# A nanobody against a strand and helix of a bacterial tetraphosphatase

The surface this nanobody covers on Lactobacillus bis(5'-nucleosyl)-tetraphosphatase combines a loop running into a strand with a helix running into the chain's tail. It offers aromatic rings, charged side chains and exposed backbone. All structures here are modeled, and every verdict on binding is a prediction drawn from them, not a measurement.

Target sequence: MEYSAGAIIFRTIETERKFLIVQSLWHRTWGFPKGHLENHETTLQAAHREVFEETGLRPNFLSQFKTSLTYPVASGQDKLVTLFLAQFDEQQVPIWQPEEIVDGKWVDLKTAKDLLSRPALFNCLQEANNFLDF

Starting nanobody: EVQLVESGGGLVQAGGFLRLSCELRGSISNTYVMAWFRQAPGKEREFVAGMALLTKYAEFVKGRFTISRDNAKSTVYLQMSSLKPEDTAIYFCARRTPSKSGTGVSAIDYWGRGTQVTVSS

The two are predicted to dock like this:
């Protein structure tokens, strides 16, 4: 089992909530910023580190929520991805890590559903969005 | 199998206090959005309080009730104060389906069996 952690990052500008999705360099697929756990990190520690490395952003992590998905990788092992929810209500432009990320977008749910590479990623996003509002 | 088990109901005088508890039992992968509903005799089940990132209360609560949770005990609470005879009902713990939103009964996929609250004048 491989383990990765990352975050669903949202911002709310003038009542519009948008979520950050990123396009990976290697597969050109859309997902969330994330990476492998290192050096006995917790999943939360890894999520903080990977989000900063890949996007240059330091959002506020909301410790009450996390979600996960599992999928097979090329090695034949499964990969467990843990996603936290983090708030970044600033208009600062991300600085992508060129070895990992080729592009990124702040999107609504409709656009995220169209672009995210896996239905399970959208399911995670939907759960996060529903947690934000009652 | 998922079970929501309420406790803490009973008979109390007007102006009194009760704390309802809802223990979550079984395998639930997501319980981040939990709620309390109530049903008085002859009436429809109505939303009382809910907890997601923020809390939400029905208008009739008017600051008298507080929803909270203890994740270590897998328990959700409804602290009720300044109780009125109009609060007499069966109170139900509920989980909102992760893929749905709002305060409607149609958004709920798991219900508890309910606990009776009776407020005497």
């Amino acid at each position: 089992m491989e383990y990765s952690a990352g975050a669903i990052i949202f911002r709310t500008i003038e009542t519009e909530r948008k979520f950050l999705i990123v396009q990976s360099l290697w597969h050109r697929t859309w997902g969330f910023p994330k990476g492998h756990l290192e050096n006995h990190e917790t999943t939360l520690q890894a999520a903080h580190r990977e989000v900063f490395e890949e996007t240059g952003l330091r959002p506020n992590f909301l410790s009450q929520f996390k979600t996960s998905l599992t999928y097979p990788v090329a090695s034949g092992q499964d990969k467990l991805v843990t996603l936290f929810l983090a708030q970044f209500d600033e208009q600062q432009v991300p600085i992508w890590q060129p070895e990992e990320i080729v592009d990124g977008k702040w999107v609504d749910l409709k656009t995220a559903k169209d672009l995210l590479s896996r239905p399970a990623l959208f399911n995670c996003l939907q759960e996060a969005n529903n947690f934000l509002d009652f | 199998e998922v079970q929501l088990v309420e406790s803490g109901g009973g008979l109390v005088q007007a102006g009194g206090f009760l704390r309802l508890s809802c223990e979550l039992r079984g395998s639930i992968s997501n319980t981040y959005v939990m709620a309390w509903f109530r049903q008085a005799p002859g009436k429809e089940r109505e939303f009382v309080a809910g907890m997601a990132l923020l809390t939400k209360y029905a208008e009739f609560v008017k600051g008298r009730f507080t929803i909270s949770r203890d994740n270590a005990k897998s328990t959700v609470y409804l602290q009720m104060s300044s109780l009125k005879p109009e609060d007499t009902a069966i109170y139900f713990c509920a989980r909102r389906t992760p893929s749905k939103s709002g305060t409607g009964v149609s958004a709920i996929d798991y219900w508890g069996r309910g606990t009776q609250v009776t407020v005497s004048s």

Numbering is sequential along each chain, not by an antibody scheme. Each mutant is built from, and compared with, the incumbent, the best design so far. Residues belong to the binder unless labeled as the target's.

## CDR1 and CDR2 along the strand and helix

With V33F and A52K, predicted affinity weakens greatly. Val33 in CDR1 rests on target Phe134, and Ala52 in CDR2 on target Phe131. The mutant has no reliable placement, perhaps because larger side chains crowd these rings.

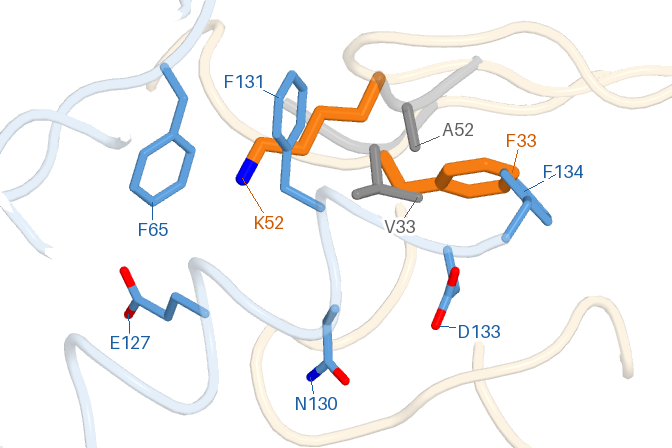
A52K and V33F are overlaid on the incumbent's pose near target Phe131 and Phe134, with old side chains gray, new ones orange and target residues blue. Only one of the repeated predictions is pictured each time, with dashes for its possible hydrogen bonds; a bond that most other predictions lack is treated as absent in the text.

What happens with N30R and A107S is that predicted binding goes up. Asn30 in CDR1 hydrogen-bonds to target Glu127; the longer, positive arginine forms a salt bridge there, lies against target Thr67 and bonds to the backbone of target Ser68. Thr31 gains contacts along target Gln64 to Lys66 as Tyr32 lets go. Position 107 in CDR3 makes no steady contact either way, so arginine is the likelier cause. Both substitutions carry forward.

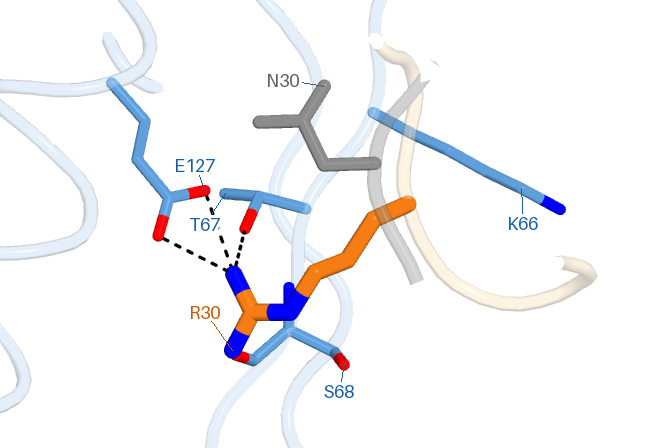
N30R is shown in the new pose beside target Thr67, Ser68 and Glu127.

For R30N, G50Y, L53T and G102N, modeled binding goes down sharply, and no dependable pose emerges. Besides surrendering arginine's charge, the mutant replaces Leu53, which nestles among target Leu62, Phe131 and Leu132. Smaller, polar threonine probably suits that greasy patch less well.

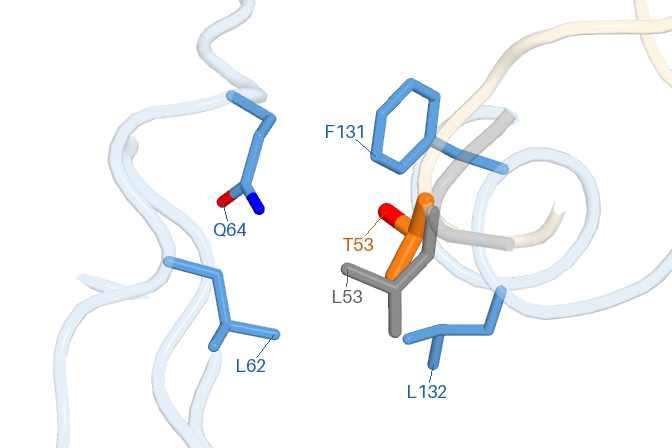
L53T is overlaid on the incumbent's pose near target Leu62, Phe131 and Leu132.

## Around the helix end and aromatic tail

R96D with G102D greatly weakens predicted affinity. In CDR3, Arg96 hydrogen-bonds to the backbone of target Asn130, and Gly102 grazes target Phe134. Aspartate's side chain cannot donate such a bond, which may help explain why the mutant finds no convincing pose.

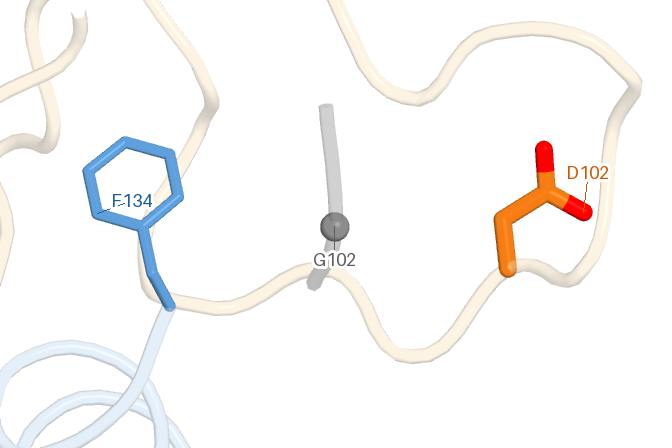
G102D is overlaid on the incumbent's pose beside target Phe134.

When T31H, G50S, A52R and S99G come together, expected binding falls steeply. Thr31 bonds to the target backbone and Ala52 sits against target Phe131 and Phe134, while Gly50 and Ser99 make only glancing contact. The mutant's placement is uncertain; histidine and arginine may simply be too large.

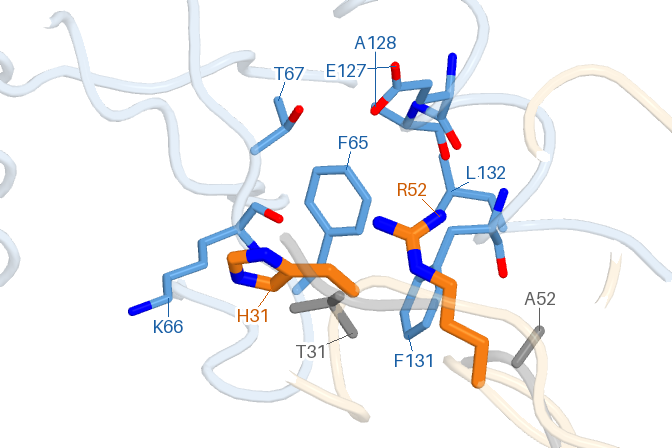
T31H and A52R are overlaid on the incumbent's pose near target Phe65, Lys66 and Phe131.

## The strand edge and neighboring rings

For R30V and K100R, predicted binding goes down. Valine keeps none of Arg30's contacts, and Thr31 loses its hydrogen bonds to target Gln64 and Lys66. In CDR3, the backbone at position 100 now bonds to target Asn130 and Arg96 leans on target Phe134, apparently too little compensation.

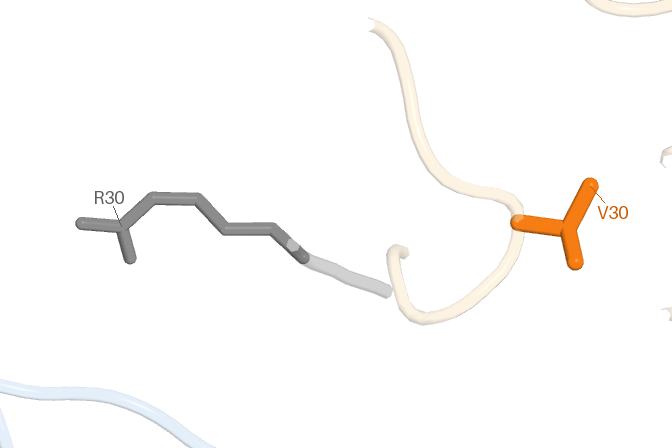
R30V is shown in the new pose, with no target residue near enough to draw.

G50T and L54Y weaken modeled affinity severely. Both original CDR2 residues only brush target Phe134, and the mutant cannot be placed reliably, so the contacts explain little. Possibly glycine occupies a spot with no room for a side chain.

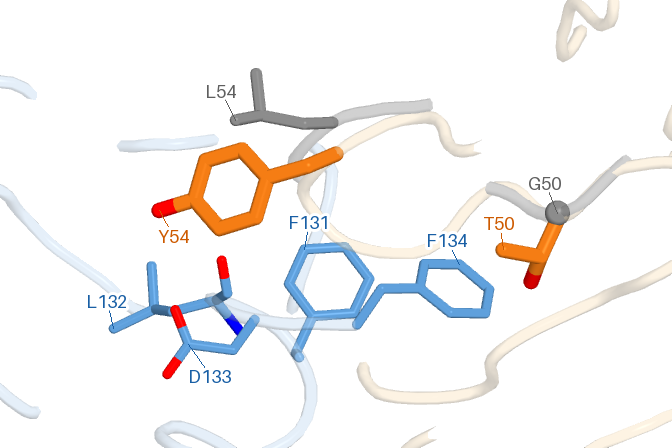
L54Y and G50T are overlaid on the incumbent's pose near target Phe131 through Phe134.

What follows from R30T and S101N is a drop in predicted binding. Thr30 merely skims target Gln64, the salt bridge disappears, and Thr31 again loses its hydrogen bonds. Position 101 still just grazes target Asn130, while Ala35 and Arg96 gain contact with target Phe134. The parallel with valine suggests that Arg30 helps hold its neighbor against the target backbone.

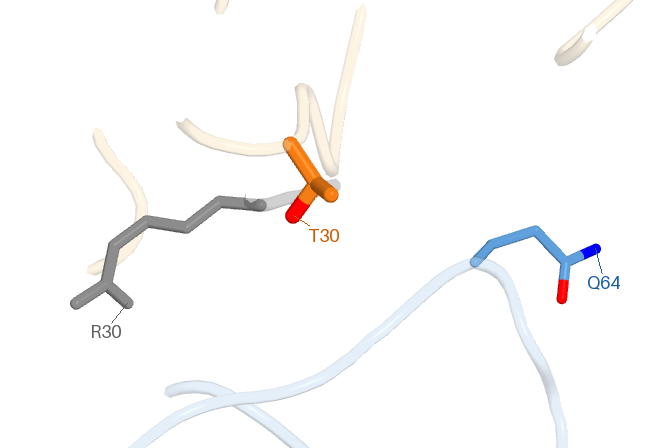
R30T is shown in the new pose near target Gln64.

For T31I, R96I, S101R and G102Y, computed binding goes far down. Isoleucine lacks threonine's hydroxyl and only brushes target Gln64 to Lys66. Ile96 trades a hydrogen bond for contact with target Phe134, Arg101 gains a salt bridge to target Asp133, and Tyr102 finds no steady partner. Meanwhile Phe47 leaves target Phe134, and Leu53 loses its backbone bond to target Phe131 and its contact with target Leu132. A new salt bridge can thus accompany a poorer interface overall.

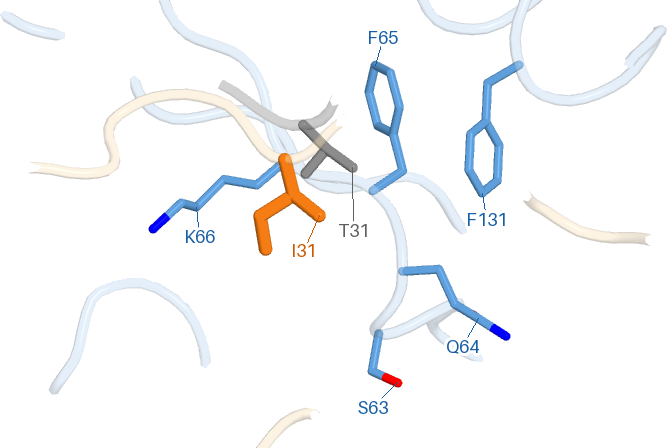
T31I is shown beside target Gln64, Phe65 and Lys66.

Y32M, G50I, A52Y and S99Y together greatly weaken expected affinity, leaving no trustworthy pose. Of the original residues, only Ala52 sits firmly against the target, at its Phe131 and Phe134. Added bulk at 50 and 52 is again a plausible, unisolated cause.

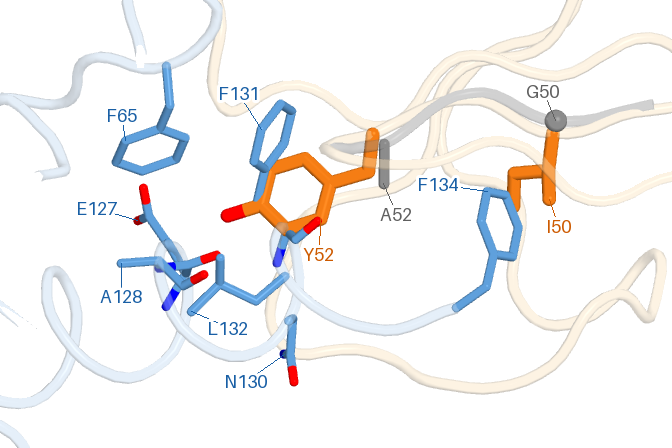
A52Y and G50I are overlaid on the incumbent's pose near target Phe131 and Phe134.

## The polar flanks of CDR1 and CDR3

What happens with S29D and S101T is that modeled binding rises. Ser29 only skims target Lys66 to Ser68, whereas aspartate hydrogen-bonds to that Ser68. Threonine, with its extra methyl group, turns a light touch on target Asn130 into packing. Either could account for the gain, and both join the incumbent.

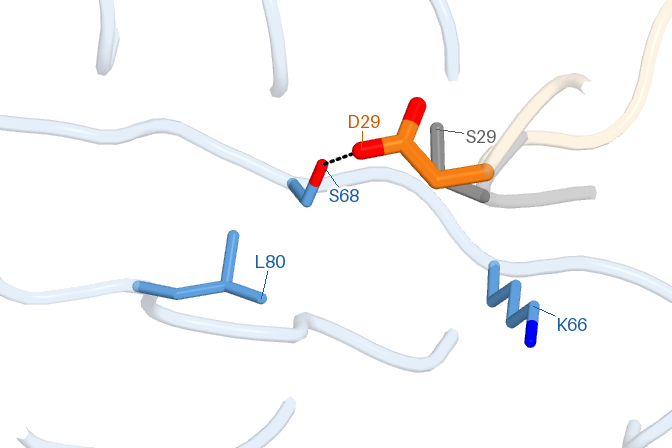
S29D is shown near target Lys66 and Ser68.

For R30D, T31V, S99N and T101N, predicted binding drops sharply, with no credible pose. Aspartate would face the like charge of target Glu127, and valine removes Thr31's hydrogen-bonding hydroxyl. The CDR3 substitutions, both beside target Asn130, may add to the loss.

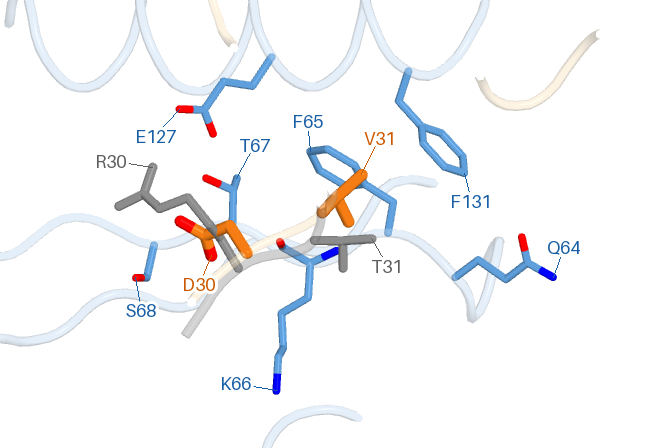
T31V and R30D are shown near target Gln64, Lys66 and Glu127.

K100Q with T101N weakens computed affinity greatly. Lys100 grazes target Asn130 and Thr101 rests against it, whereas the mutant has no clear placement. Losing that packing or lysine's charge may matter, but such modest contacts do not explain so large a fall.

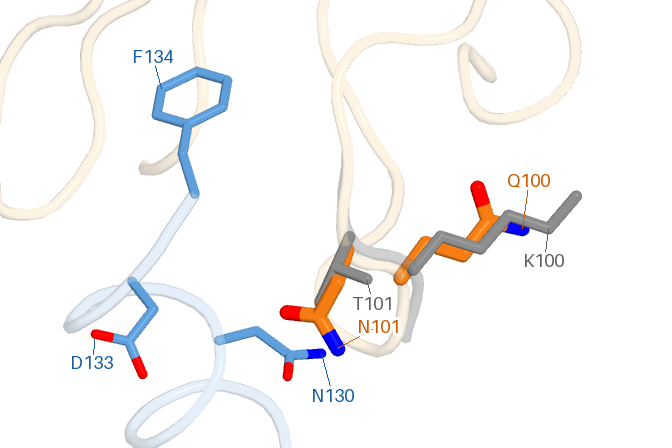
T101N and K100Q are overlaid on the incumbent's pose near target Asn130 and Asp133.

When R30E, T31Y, V33Y and S99L are combined, predicted binding plunges and the pose becomes uncertain. Glutamate would likely repel target Glu127, while tyrosines may overfill the spaces where Thr31 and Val33 meet target Phe65, Phe131 and Phe134. Ser99 has only slight contacts to lose.

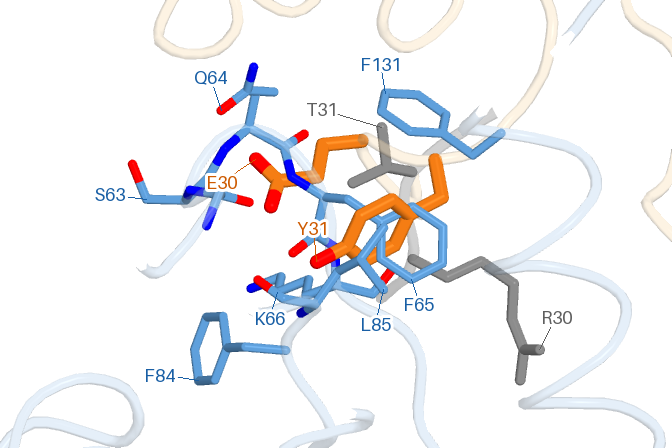
T31Y and R30E are overlaid on the incumbent's pose near target Phe65, Lys66 and Phe131.

## The periphery and the hydrophobic patch

For I28D, Y32F, T55A and G104S, expected binding goes up, and all four carry forward. Position 32 brushes target Phe131 before and after; the others, spread across the three CDRs, make no steady contact. Elsewhere, Asp29 gains a salt bridge to target Lys66 and framework Arg69 meets target Phe131, while Asp29 and Arg30 lose their bonds to target Ser68. The substituted residues' contacts do not explain the gain, which may be indirect.

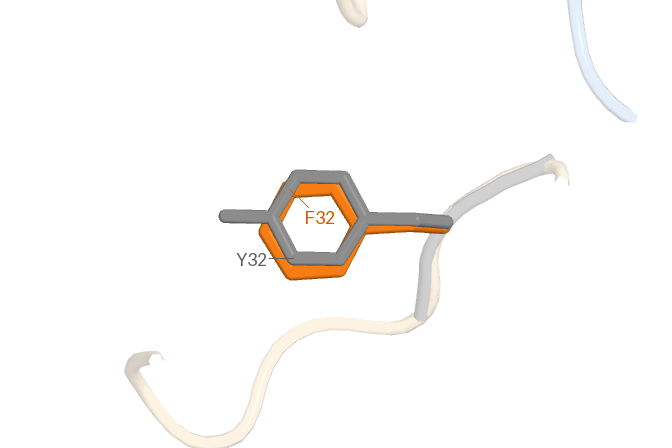
Y32F is shown with no target residue close enough to draw.

G50R, L53K, L54Y and G102A greatly weaken predicted affinity, and the mutant lacks a reliable pose. Lysine would bring charge into Leu53's nonpolar seat among target Leu62, Phe131 and Leu132. The other positions lightly touch target Phe134 in the incumbent, so crowding there may contribute.

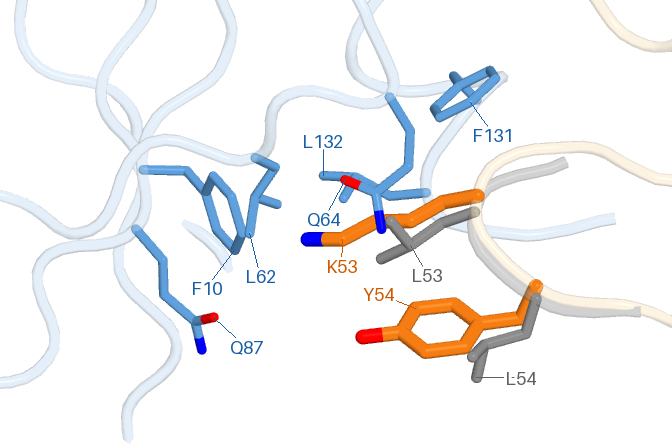
L53K and L54Y are overlaid on the incumbent's pose near target Leu62, Phe131 and Leu132.

## The interface as a whole

The best design carries I28D, S29D, N30R, Y32F, T55A, S101T, G104S and A107S. It is predicted to bind far better than the start, with a confidently modeled interface.

Final nanobody: EVQLVESGGGLVQAGGFLRLSCELRGSDDRTFVMAWFRQAPGKEREFVAGMALLAKYAEFVKGRFTISRDNAKSTVYLQMSSLKPEDTAIYFCARRTPSKTGTSVSSIDYWGRGTQVTVSS

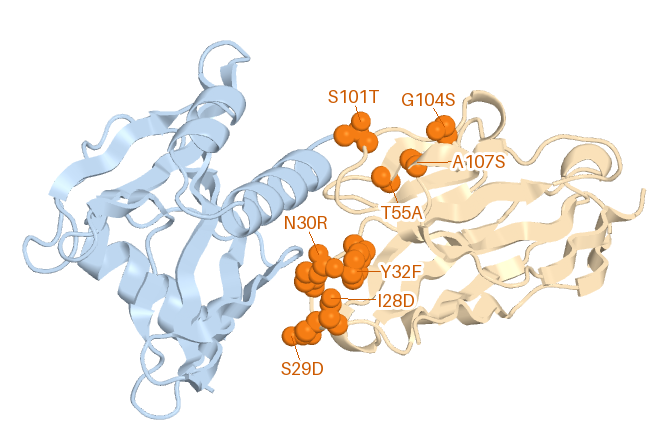
The whole final complex shows the target in pale blue, the binder in pale orange and side chains changed from the start as orange spheres.

Along the strand, the predictions favor an acidic residue at 29 near target Lys66, a long positive one at 30 reaching target Glu127, and threonine at 31 bonding to the target backbone. Over target Phe131 and Phe134, they favor keeping nonpolar Val33, Phe47, Ala52 and Leu53. At target Asn130, they favor Arg96 as a hydrogen-bond donor, with Thr101 packed alongside.

They disfavor short or acidic residues at 30, bulk at 31, 33 and 52, polar or charged residues at 53, and replacing Gly50 or Gly102. Because every mutant combines substitutions, each preference remains an inference.